What does this site ask of a binder? The target is a putative pterin-4-alpha-carbinolamine dehydratase from an unclassified member of the Armatimonadota. Its surface here sets greasy residues (Phe32, Phe34, Val42, Phe43, Ala46, Leu93, Val94) among charged ones (Lys30, Lys33, Lys38, Asp39, Glu91). A binder must therefore cover the oily part closely while giving the charges suitable partners.

The target sequence is: MERRKLDPHEIETMLPTLGGWSYNGEQIRKTFKFGSYKDGLVFAVAVGQLADRMDHHPDLFIGYQRVEVGLNTHDLGGISTFDFELARQIESLV

The binder is a nanobody, numbered sequentially along the chain shown, and it starts as: QVQLVESGGGLVQAGGSLRLSCGASGTIAIILSMGWYRQASGKQRELVASIEIDGSTNYADSVKGRFTISRDNAKNTVYLQMNSLKPEDTAVYYCKARRLLQGGSVDYWGQGTQVTVSS

In silico complex, binder last:
């Protein structure tokens, strides 16, 4: 997969393919909700493992029974193809 | 979707050993727990052993000290080492896996593998 910065139109076109993700101008983001705090922690660790394998890392916020995931590509100054690929892999976890 | 593939069943003499395995095919799904249930002819299906993602285990009293459950998280594979087998262990053994979903979980079951312990 080519690692490249996406323009705003590409982001708008690709977001609906993920289900429940939004773009706030800085990151693509989604909140994942769980039936227990423990399940959220398990999910967060699995996300971290995916991120390490791809060498591409999200921001994670672990709240009560929810995990907020934020993705962008700092060295490209925006959203990249890798942000969407990692988001797809994260969706496959659950 | 998760598909479970069981192996290792068969016929063995009392006092013998068998090792069952069950793999979740090629998925990156989060599997919270895996385990084995058994059903002898004319009886209800019962838990034999389970292992959680954190490594904690649970065993039926009838198998404690004889059976050992283990899990390879990288392969999403669960094993049941069955030692000191008795005729009363004869049953169809079913693999079960529980997958994490957003807001819940779902259970998957294998087809079952026959274990027959002769006296």
């Amino acid at each position: 997969m080519e690692r490249r910065k996406l323009d705003p139109h590409e982001i708008e076109t690709m977001l609906p393919t993920l289900g429940g993700w939004s773009y706030n101008g800085e990151q693509i983001r989604k909140t994942f909700k769980f039936g227990s705090y423990k399940d959220g922690l398990v999910f967060a660790v699995a996300v971290g493992q995916l991120a390490d394998r791809m060498d591409h890392h999200p921001d994670l916020f672990i709240g009560y029974q929810r995990v907020e995931v934020g993705l962008n590509t700092h060295d490209l100054g925006g959203i990249s193809t890798f942000d969407f690929e990692l988001a797809r892999q994260i969706e496959s976890l659950v | 979707q998760v598909q479970l593939v069981e192996s290792g069943g068969g016929l063995v003499q009392a006092g013998g050993s068998l090792r069952l395995s069950c793999g979740a095919s090629g998925t990156i799904a989060i599997i919270l727990s895996m385990g084995w249930y058994r059903q002898a002819s004319g009886k209800q299906r019962e838990l034999v052993a389970s292992i959680e993602i954190d490594g904690s285990t649970n065993y039926a009293d009838s198998v404690k000290g004889r059976f050992t459950i283990s899990r390879d998280n990288a392969k999403n594979t669960v094993y049941l080492q069955m030692n000191s087998l008795k005729p009363e262990d004869t049953a169809v053994y079913y693999c079960k896996a529980r997958r994490l979903l957003q807001g819940g979980s779902v259970d998957y079951w294998g087809q079952g593998t026959q274990v027959t312990v002769s006296s």

How does it sit at the outset? In CDR1, Ile28 packs against target Gln89, Ser92 and Leu93, while Ile30 covers Phe43, Ala46 and Leu93 and pairs backbone to backbone with Leu93. In CDR2, Ile53 rests on Val42. In CDR3, Arg99 hydrogen-bonds to the backbone of Ser92, Leu100 packs against Phe34, Asp39 and Val94, Gln102 lies on Phe32 and Val94, and Gly103 pairs backbone to backbone with Lys33. The structures and the binding effects described here are all computed; plausible as they may be, none has been measured.

What happens when the binder's CDR3 leucine, which packs on target Phe34, Asp39 and Val94, is exchanged for its isomer in Leu100Ile?

Predicted binding is greatly reduced, and the starting design remains the running best. The model finds no dependable placement for the mutant, so no new contacts can be read. Since the two side chains are equally greasy and equal in size, the likely issue is shape: isoleucine branches closer to the backbone.

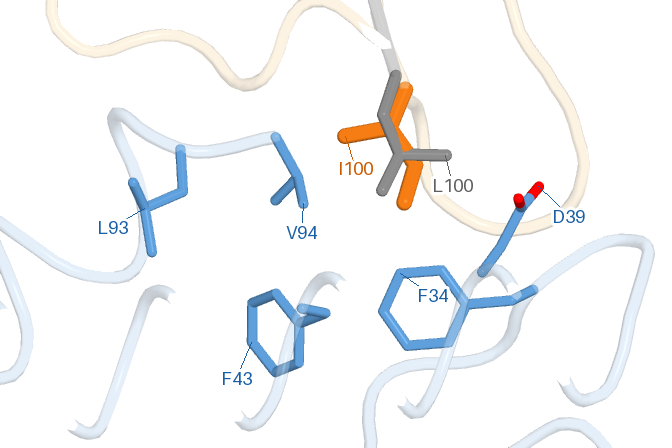
Close-up of Leu100Ile, with the old side chain in gray, the new one in orange and target residues Phe34, Asp39, Phe43, Leu93 and Val94 in blue. Here and below, any dashes link polar atoms that lie close in one sampled model; the discussion ignores those that don't recur across predictions.

Can larger or reshaped side chains serve in all three loops at once, as in Ile30Trp + Ile53Leu + Arg99Phe? The old residues cover Phe43, Ala46 and Leu93 (Ile30), touch Val42 (Ile53) and hydrogen-bond to the backbone of Ser92 (Arg99).

The calculation strongly disfavors this mutant, and the starting design stays in place. Again no trustworthy pose emerges. Trp30 may be too bulky for the space Ile30 fills, and Phe99 cannot replace arginine's hydrogen bond, but the three substitutions are not separated.

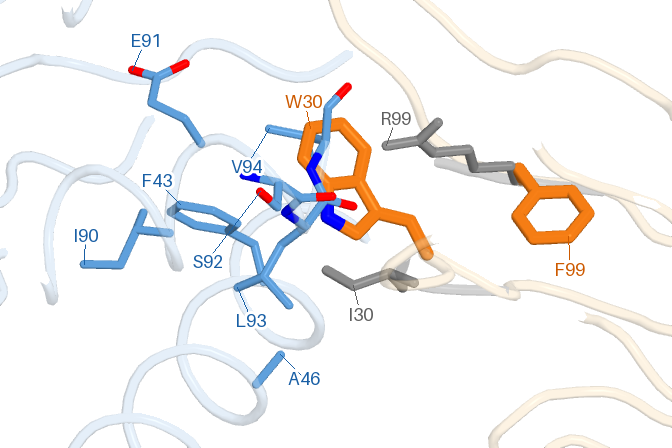
Close-up of Ile30Trp and Arg99Phe, laid onto the earlier design's pose, with target residues Phe43, Ala46, Ile90, Glu91, Ser92, Leu93 and Val94.

What if polar and charged groups enter together, as Ile28Asn + Leu101Arg + Gln102Glu? Ile28 packs on Gln89, Ser92 and Leu93; Leu101 only grazes Phe34 and Val94; Gln102 lies on Phe32 and Val94.

Predicted affinity increases, and this mutant becomes the running best. Asn28 now hydrogen-bonds to Ser92, and Glu102 forms a salt bridge with Lys30 while keeping its packing, although target Glu91 is a like charge nearby. Arg101 still makes only slight contact, and the unchanged Arg99 gains a hydrogen bond to the backbone of Val94. The new salt bridge is a plausible contributor, though the trio cannot be credited piece by piece.

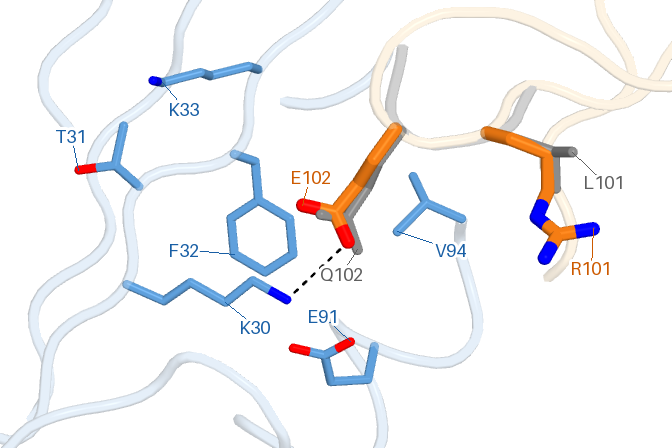
Close-up of Leu101Arg and Gln102Glu, with target residues Lys30, Thr31, Phe32, Lys33, Glu91 and Val94.

Arg101 has only slight contact with Phe34 and Val94. Does an aromatic ring do better there, in Arg101Tyr?

This single substitution is predicted to be severely damaging, so the running best keeps Arg101. Tyr101 just brushes Val94. Elsewhere Leu32 gains packing on Asp39, but Arg99 loses its hydrogen bond to the backbone of Ser92. That loss may contribute, yet the contacts do not fully explain so large a drop.

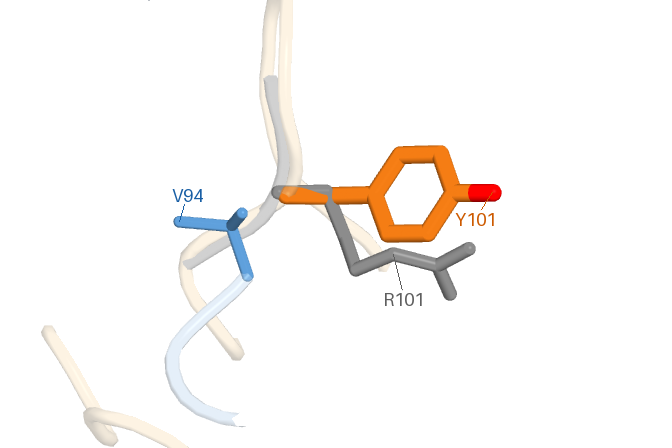
Close-up of Arg101Tyr, with target residue Val94.

Would a more flexible greasy chain suit position 100, where leucine packs on Phe34, Asp39 and Val94? The mutant is Leu100Met.

Predicted binding is reduced, and leucine stays. Curiously, Met100 keeps all the old contacts and adds Phe43, while Ala29, Ile30 and Leu32 also gain contacts. Against this, Asn28 loses its hydrogen bond to Ser92, and Arg99 loses the one to that residue's backbone. Lost polar contacts may outweigh the extra packing.

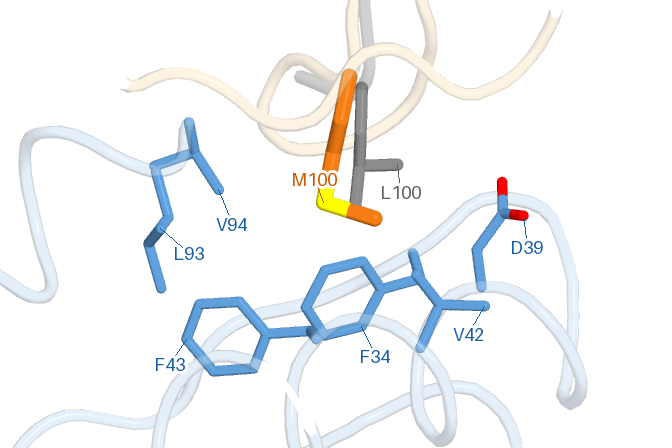
Close-up of Leu100Met, with target residues Phe34, Asp39, Val42, Phe43, Leu93 and Val94.

How much does one added hydroxyl matter in CDR1, where Ala29 makes slight contact with Ser92 and Leu93? The test is Ala29Ser.

The substitution is predicted to impair binding, and the running best is unchanged. Ser29 has no lasting contact with the target. Leu100 gains Phe43, but neighboring Ile30 loses both its packing on Phe43 and its backbone pairing with Leu93. A small polar group may simply fit this greasy edge less well than alanine's methyl.

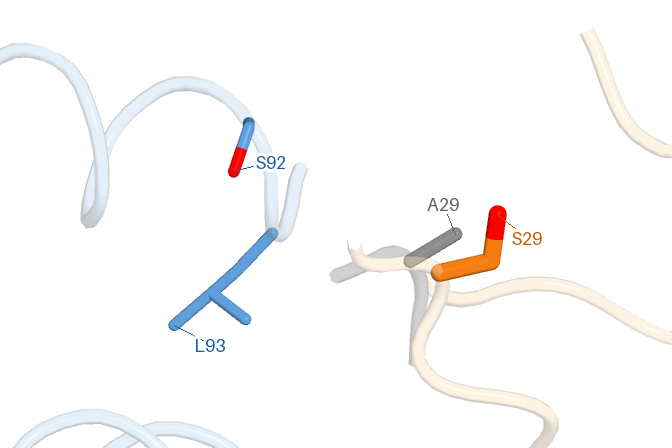
Close-up of Ala29Ser, with target residues Ser92 and Leu93.

Can CDR3 be rebuilt with Arg101Lys + Gly103Trp + Gly104Asn? Arg101 grazes Phe34 and Val94, Gly103 pairs backbone to backbone with Lys33, and Gly104 lightly touches Gly35.

Predicted affinity decreases, so none of the three is carried forward. Lys101 packs on Val94, and Trp103 packs on Lys33 while its backbone pairs with both Lys33 and Gly35; Asn104 still barely meets Gly35. The cost appears in CDR1, where Asn28 loses its contacts with Ser92 and Ile30 its packing on Phe43. Which substitution is responsible remains open.

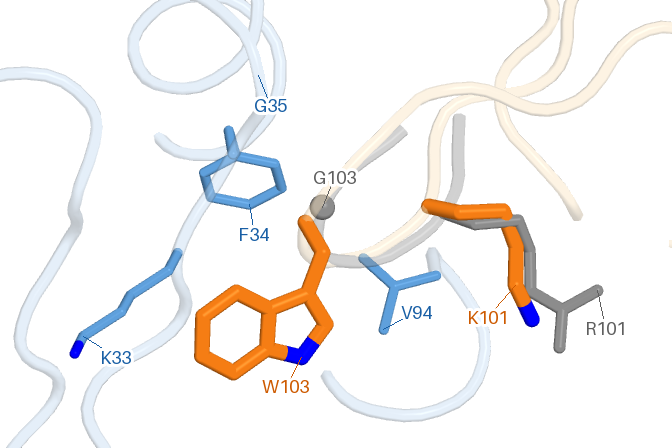
Close-up of Arg101Lys and Gly103Trp, with target residues Lys33, Phe34, Gly35 and Val94.

Is the hydrogen bond at position 28 worth more than greasy contact? Asn28 bonds to Ser92 and packs on it; the substitution is Asn28Leu.

Predicted binding is essentially unchanged, and the running best retains asparagine. Leu28 packs on Gln89 and Ser92 instead. The likely reading is an even trade, with added greasy contact offsetting the lost hydrogen bond.

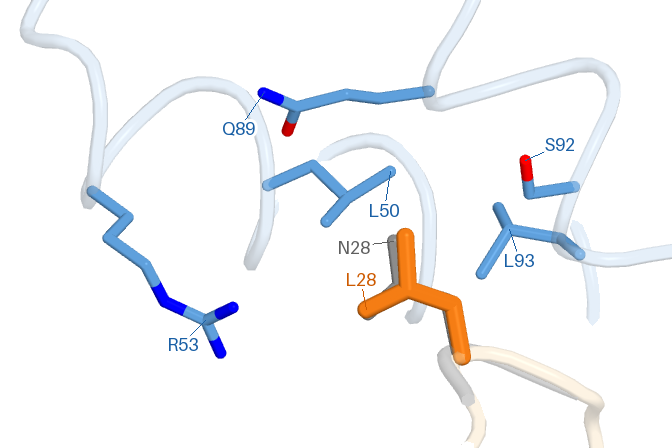
Close-up of Asn28Leu, with target residues Leu50, Arg53, Gln89, Ser92 and Leu93.

What follows from Asn28Ile + Glu102Asp + Gly103Glu? The residues replaced are Asn28, bonded to Ser92; Glu102, bridged to Lys30 and packed on Phe32 and Val94 despite nearby Glu91; and Gly103, paired through its backbone with Lys33.

The combination is strongly disfavored by the calculation, and the running best stands. With no reliable pose, its contacts are unknown. Aspartate carries the same charge as glutamate on a shorter arm, so it may reach Lys30 less well, but the other two substitutions could equally be at fault.

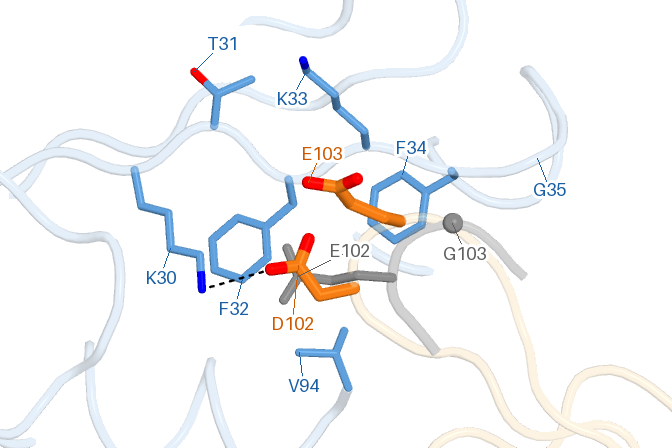
Close-up of Glu102Asp and Gly103Glu, with target residues Lys30, Thr31, Phe32, Lys33, Phe34, Gly35 and Val94.

What does a large aromatic do at position 103 on its own? Gly103 offers only its backbone pairing with Lys33, and the mutant is Gly103Trp.

The change is predicted to be tolerated, with no real gain or loss, and glycine is kept. Trp103 preserves the backbone pairing and lays its side chain on Lys33. That extra contact seems to add little, perhaps because a lysine chain at the surface is a mobile partner.

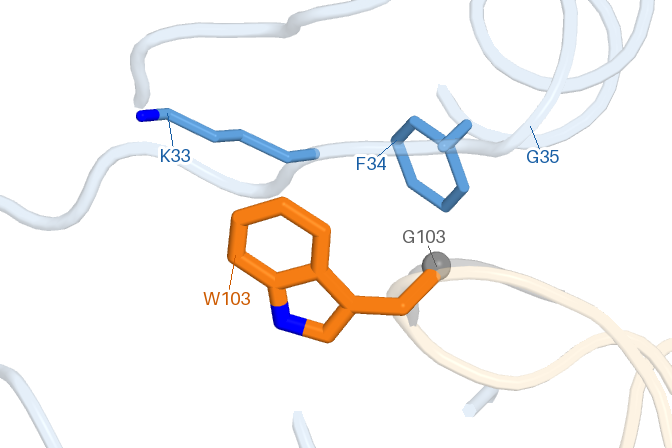
Close-up of Gly103Trp, with target residues Lys33, Phe34 and Gly35.

Could charge be moved along CDR3 by Asn28His + Glu102Gln + Gly103Glu? Asn28 bonds to Ser92, Glu102 bridges to Lys30 and packs on Phe32 and Val94 near Glu91, and Gly103 pairs with Lys33 through its backbone.

The calculation predicts weaker binding, and the running best holds. His28 spreads over Leu50, Gln89, Ser92 and Leu93, and Glu103 packs on Lys33 with the backbone pairing intact. But Gln102 touches only Phe32, and the Asp54 salt bridge with Lys38 also disappears. Losing two salt bridges is a reasonable explanation, though not an isolated one.

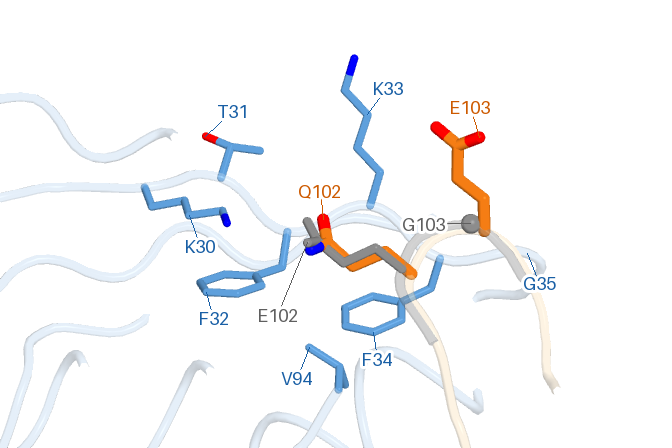
Close-up of Glu102Gln and Gly103Glu, with target residues Lys30, Thr31, Phe32, Lys33, Phe34, Gly35 and Val94.

Can a smaller side chain, part polar and part greasy, take over from Asn28 and its contacts with Ser92? This is Asn28Thr.

It is predicted to be advantageous, and threonine enters the running best. The Thr28 side chain hydrogen-bonds to the backbone of Ser92 and still packs on that residue. Ala29 gains a backbone pairing with Ser92 and packing on Val94; Ile30 exchanges Phe43 for Val42; Arg99 gives up its hydrogen bonds to Ser92 and Val94. Threonine's mix of hydroxyl and methyl may suit this spot, with the better-seated CDR1 outweighing what Arg99 loses.

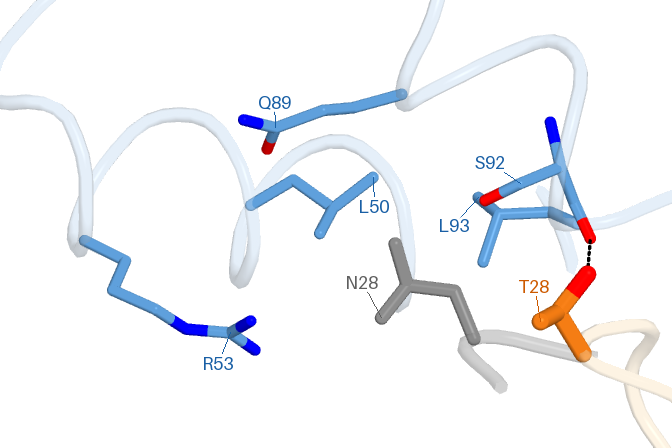
Close-up of Asn28Thr, with target residues Leu50, Arg53, Gln89, Ser92 and Leu93.

What becomes of the new running best under Ile53Tyr + Arg98Lys + Leu100Ile? Ile53 packs on Val42, Arg98 forms a salt bridge with Asp39, and Leu100 now covers Phe34, Asp39, Phe43 and Val94.

Predicted binding falls sharply, and all three original residues remain. Tyr53 still meets Val42, but Lys98 has no steady contact despite keeping the positive charge, and Ile100 retains only Phe34 and Val94. The lost salt bridge and thinner packing probably both matter.

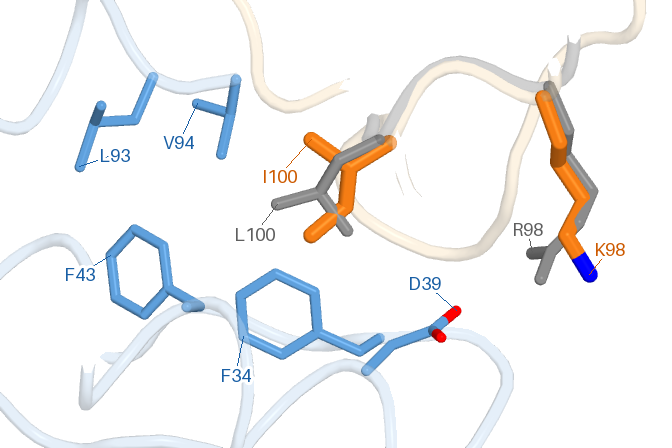
Close-up of Arg98Lys and Leu100Ile, with target residues Phe34, Asp39, Phe43, Leu93 and Val94.

Does Ile30, which packs on Val42, Ala46 and Leu93 and pairs with Leu93 through its backbone, have room to become aromatic in Ile30Phe?

This single substitution is predicted to be highly damaging, and isoleucine stays. No convincing pose is found. The flat, larger ring probably does not fit where the compact isoleucine does.

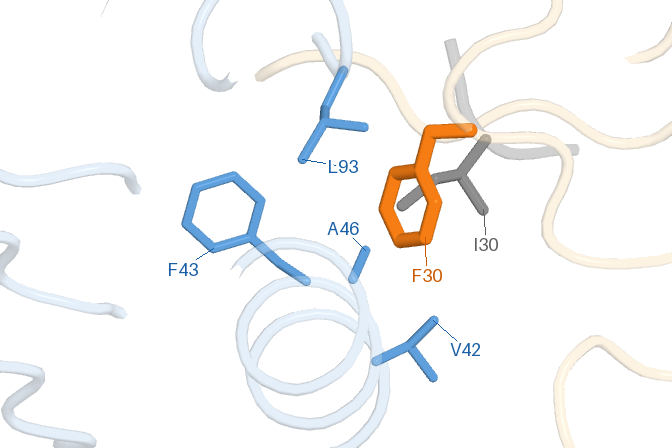
Close-up of Ile30Phe, with target residues Val42, Phe43, Ala46 and Leu93.

What about Leu32Pro + Glu102Trp + Gly103Lys? Leu32 packs on Asp39 and Val42, Glu102 holds its Lys30 salt bridge and its packing on Phe32 and Val94 beside Glu91, and Gly103 pairs with Lys33 through its backbone.

The mutant is predicted to bind far less well, leaving the running best as it was. Its pose is too uncertain to interpret. Trp102 cannot form the salt bridge, and Lys103 would bring positive charge toward Lys33; either could hurt, as could the rigid proline.

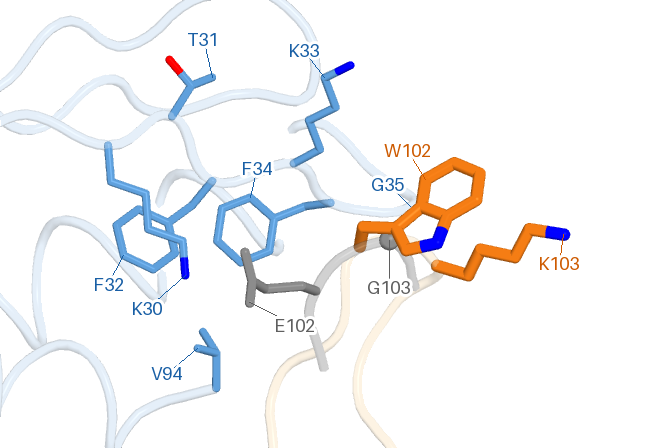
Close-up of Glu102Trp and Gly103Lys, with target residues Lys30, Thr31, Phe32, Lys33, Phe34, Gly35 and Val94.

And Ile53Phe + Leu100Val + Gly103Glu? These replace a contact with Val42, the packing on Phe34, Asp39, Phe43 and Val94, and the backbone pairing with Lys33, respectively.

A large loss of affinity is predicted, and nothing is carried forward. The model gives no firm pose. Valine is shorter than leucine and may leave part of the greasy surface uncovered, though the combination hides each substitution's share.

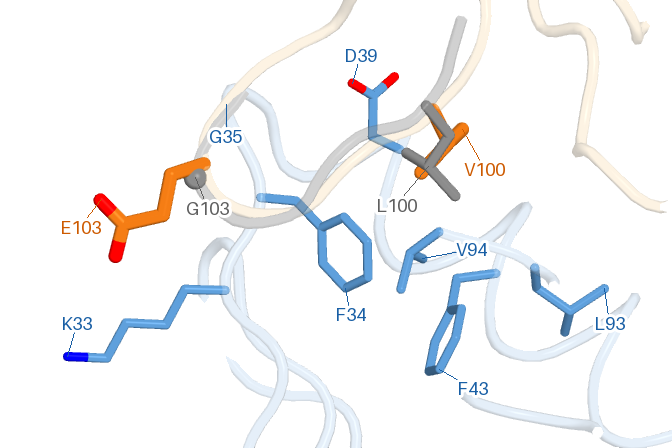
Close-up of Leu100Val and Gly103Glu, with target residues Lys33, Phe34, Gly35, Asp39, Phe43, Leu93 and Val94.

Is there space for a long, charged side chain at Gly104, which lightly touches Phe34 and Gly35? The mutant is Gly104Arg.

It is strongly disfavored by the calculation, and glycine remains. No confident arrangement is recovered. A bulky side chain probably crowds a place where glycine has none.

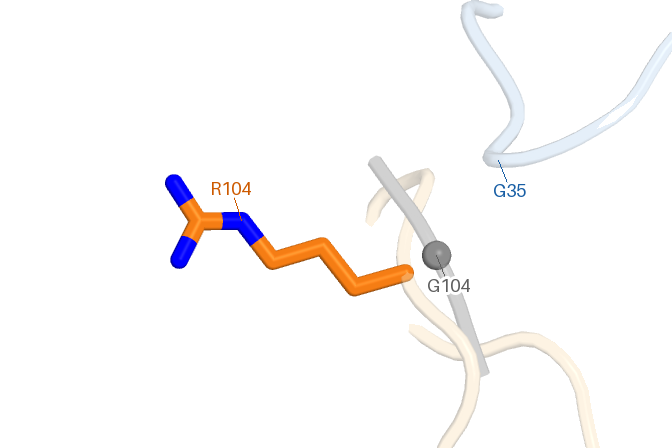
Close-up of Gly104Arg, laid onto the earlier design's pose, with target residue Gly35.

Do larger side chains work together in Leu100Phe + Gly103Trp + Gly104Gln? Leu100 packs on Phe34, Asp39, Phe43 and Val94, Gly103 pairs with Lys33 through its backbone, and Gly104 grazes Phe34 and Gly35.

They are predicted to impair binding severely, and the running best is retained. The contacts cannot be resolved. Added bulk at positions 100 and 104 is the likelier problem, since Trp103 is tolerated alone, but the parts are not tested separately here.

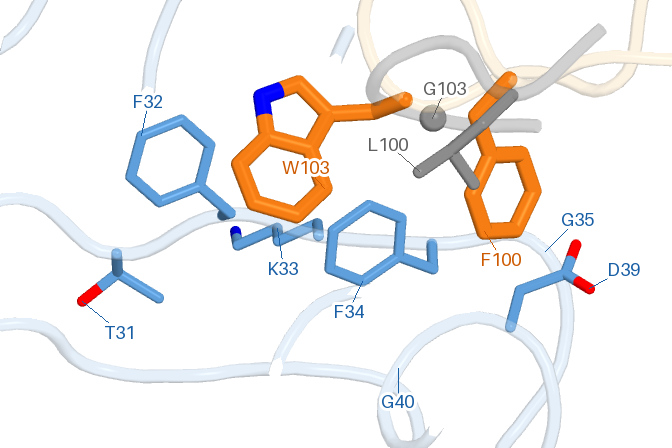
Close-up of Leu100Phe and Gly103Trp, laid onto the earlier design's pose, with target residues Thr31, Phe32, Lys33, Phe34, Gly35, Asp39 and Gly40.

Which design stands at the end? It is the start with Ile28Thr + Leu101Arg + Gln102Glu, and its predicted binding is much improved over the starting design.

The final sequence is: QVQLVESGGGLVQAGGSLRLSCGASGTTAIILSMGWYRQASGKQRELVASIEIDGSTNYADSVKGRFTISRDNAKNTVYLQMNSLKPEDTAVYYCKARRLREGGSVDYWGQGTQVTVSS

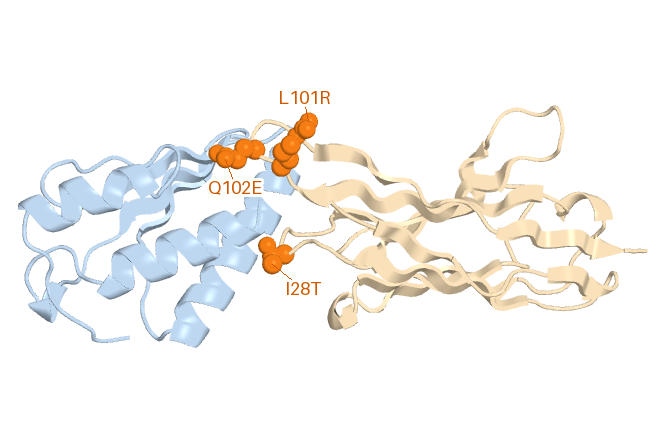
The whole final complex, with the target in pale blue, the binder in pale orange and the side chains that differ from the start as orange spheres.

What, then, does this target want from a binder? The predictions favor compact, greasy side chains over its oily surface: leucine at 100, where isoleucine and methionine each fare worse alone, and isoleucine at 30, where phenylalanine does. Alanine at 29 is preferred to serine. Ile53 and Leu32 also belong to this greasy contact, but their replacements were tested only in combinations.

Position 28 favors threonine, which bonds to the backbone of Ser92; leucine and asparagine rank equally there, so polarity alone is not the rule. The charged partners worth keeping are Glu102 for Lys30, Arg98 for Asp39 and Asp54 for Lys38, although the evidence for the first two comes from combined substitutions and Asp54 was never varied. Arg101 is clearly preferred to tyrosine for reasons the contacts leave unclear.

Near Lys33, Gly103 contributes its backbone; tryptophan is tolerated there, while glutamate and lysine appear only in combinations that fare worse. Gly104 is best left small, since arginine is strongly disfavored. Above all, the predictions advise against aromatic bulk at position 30 and against reshaping Leu100, even with side chains just as greasy.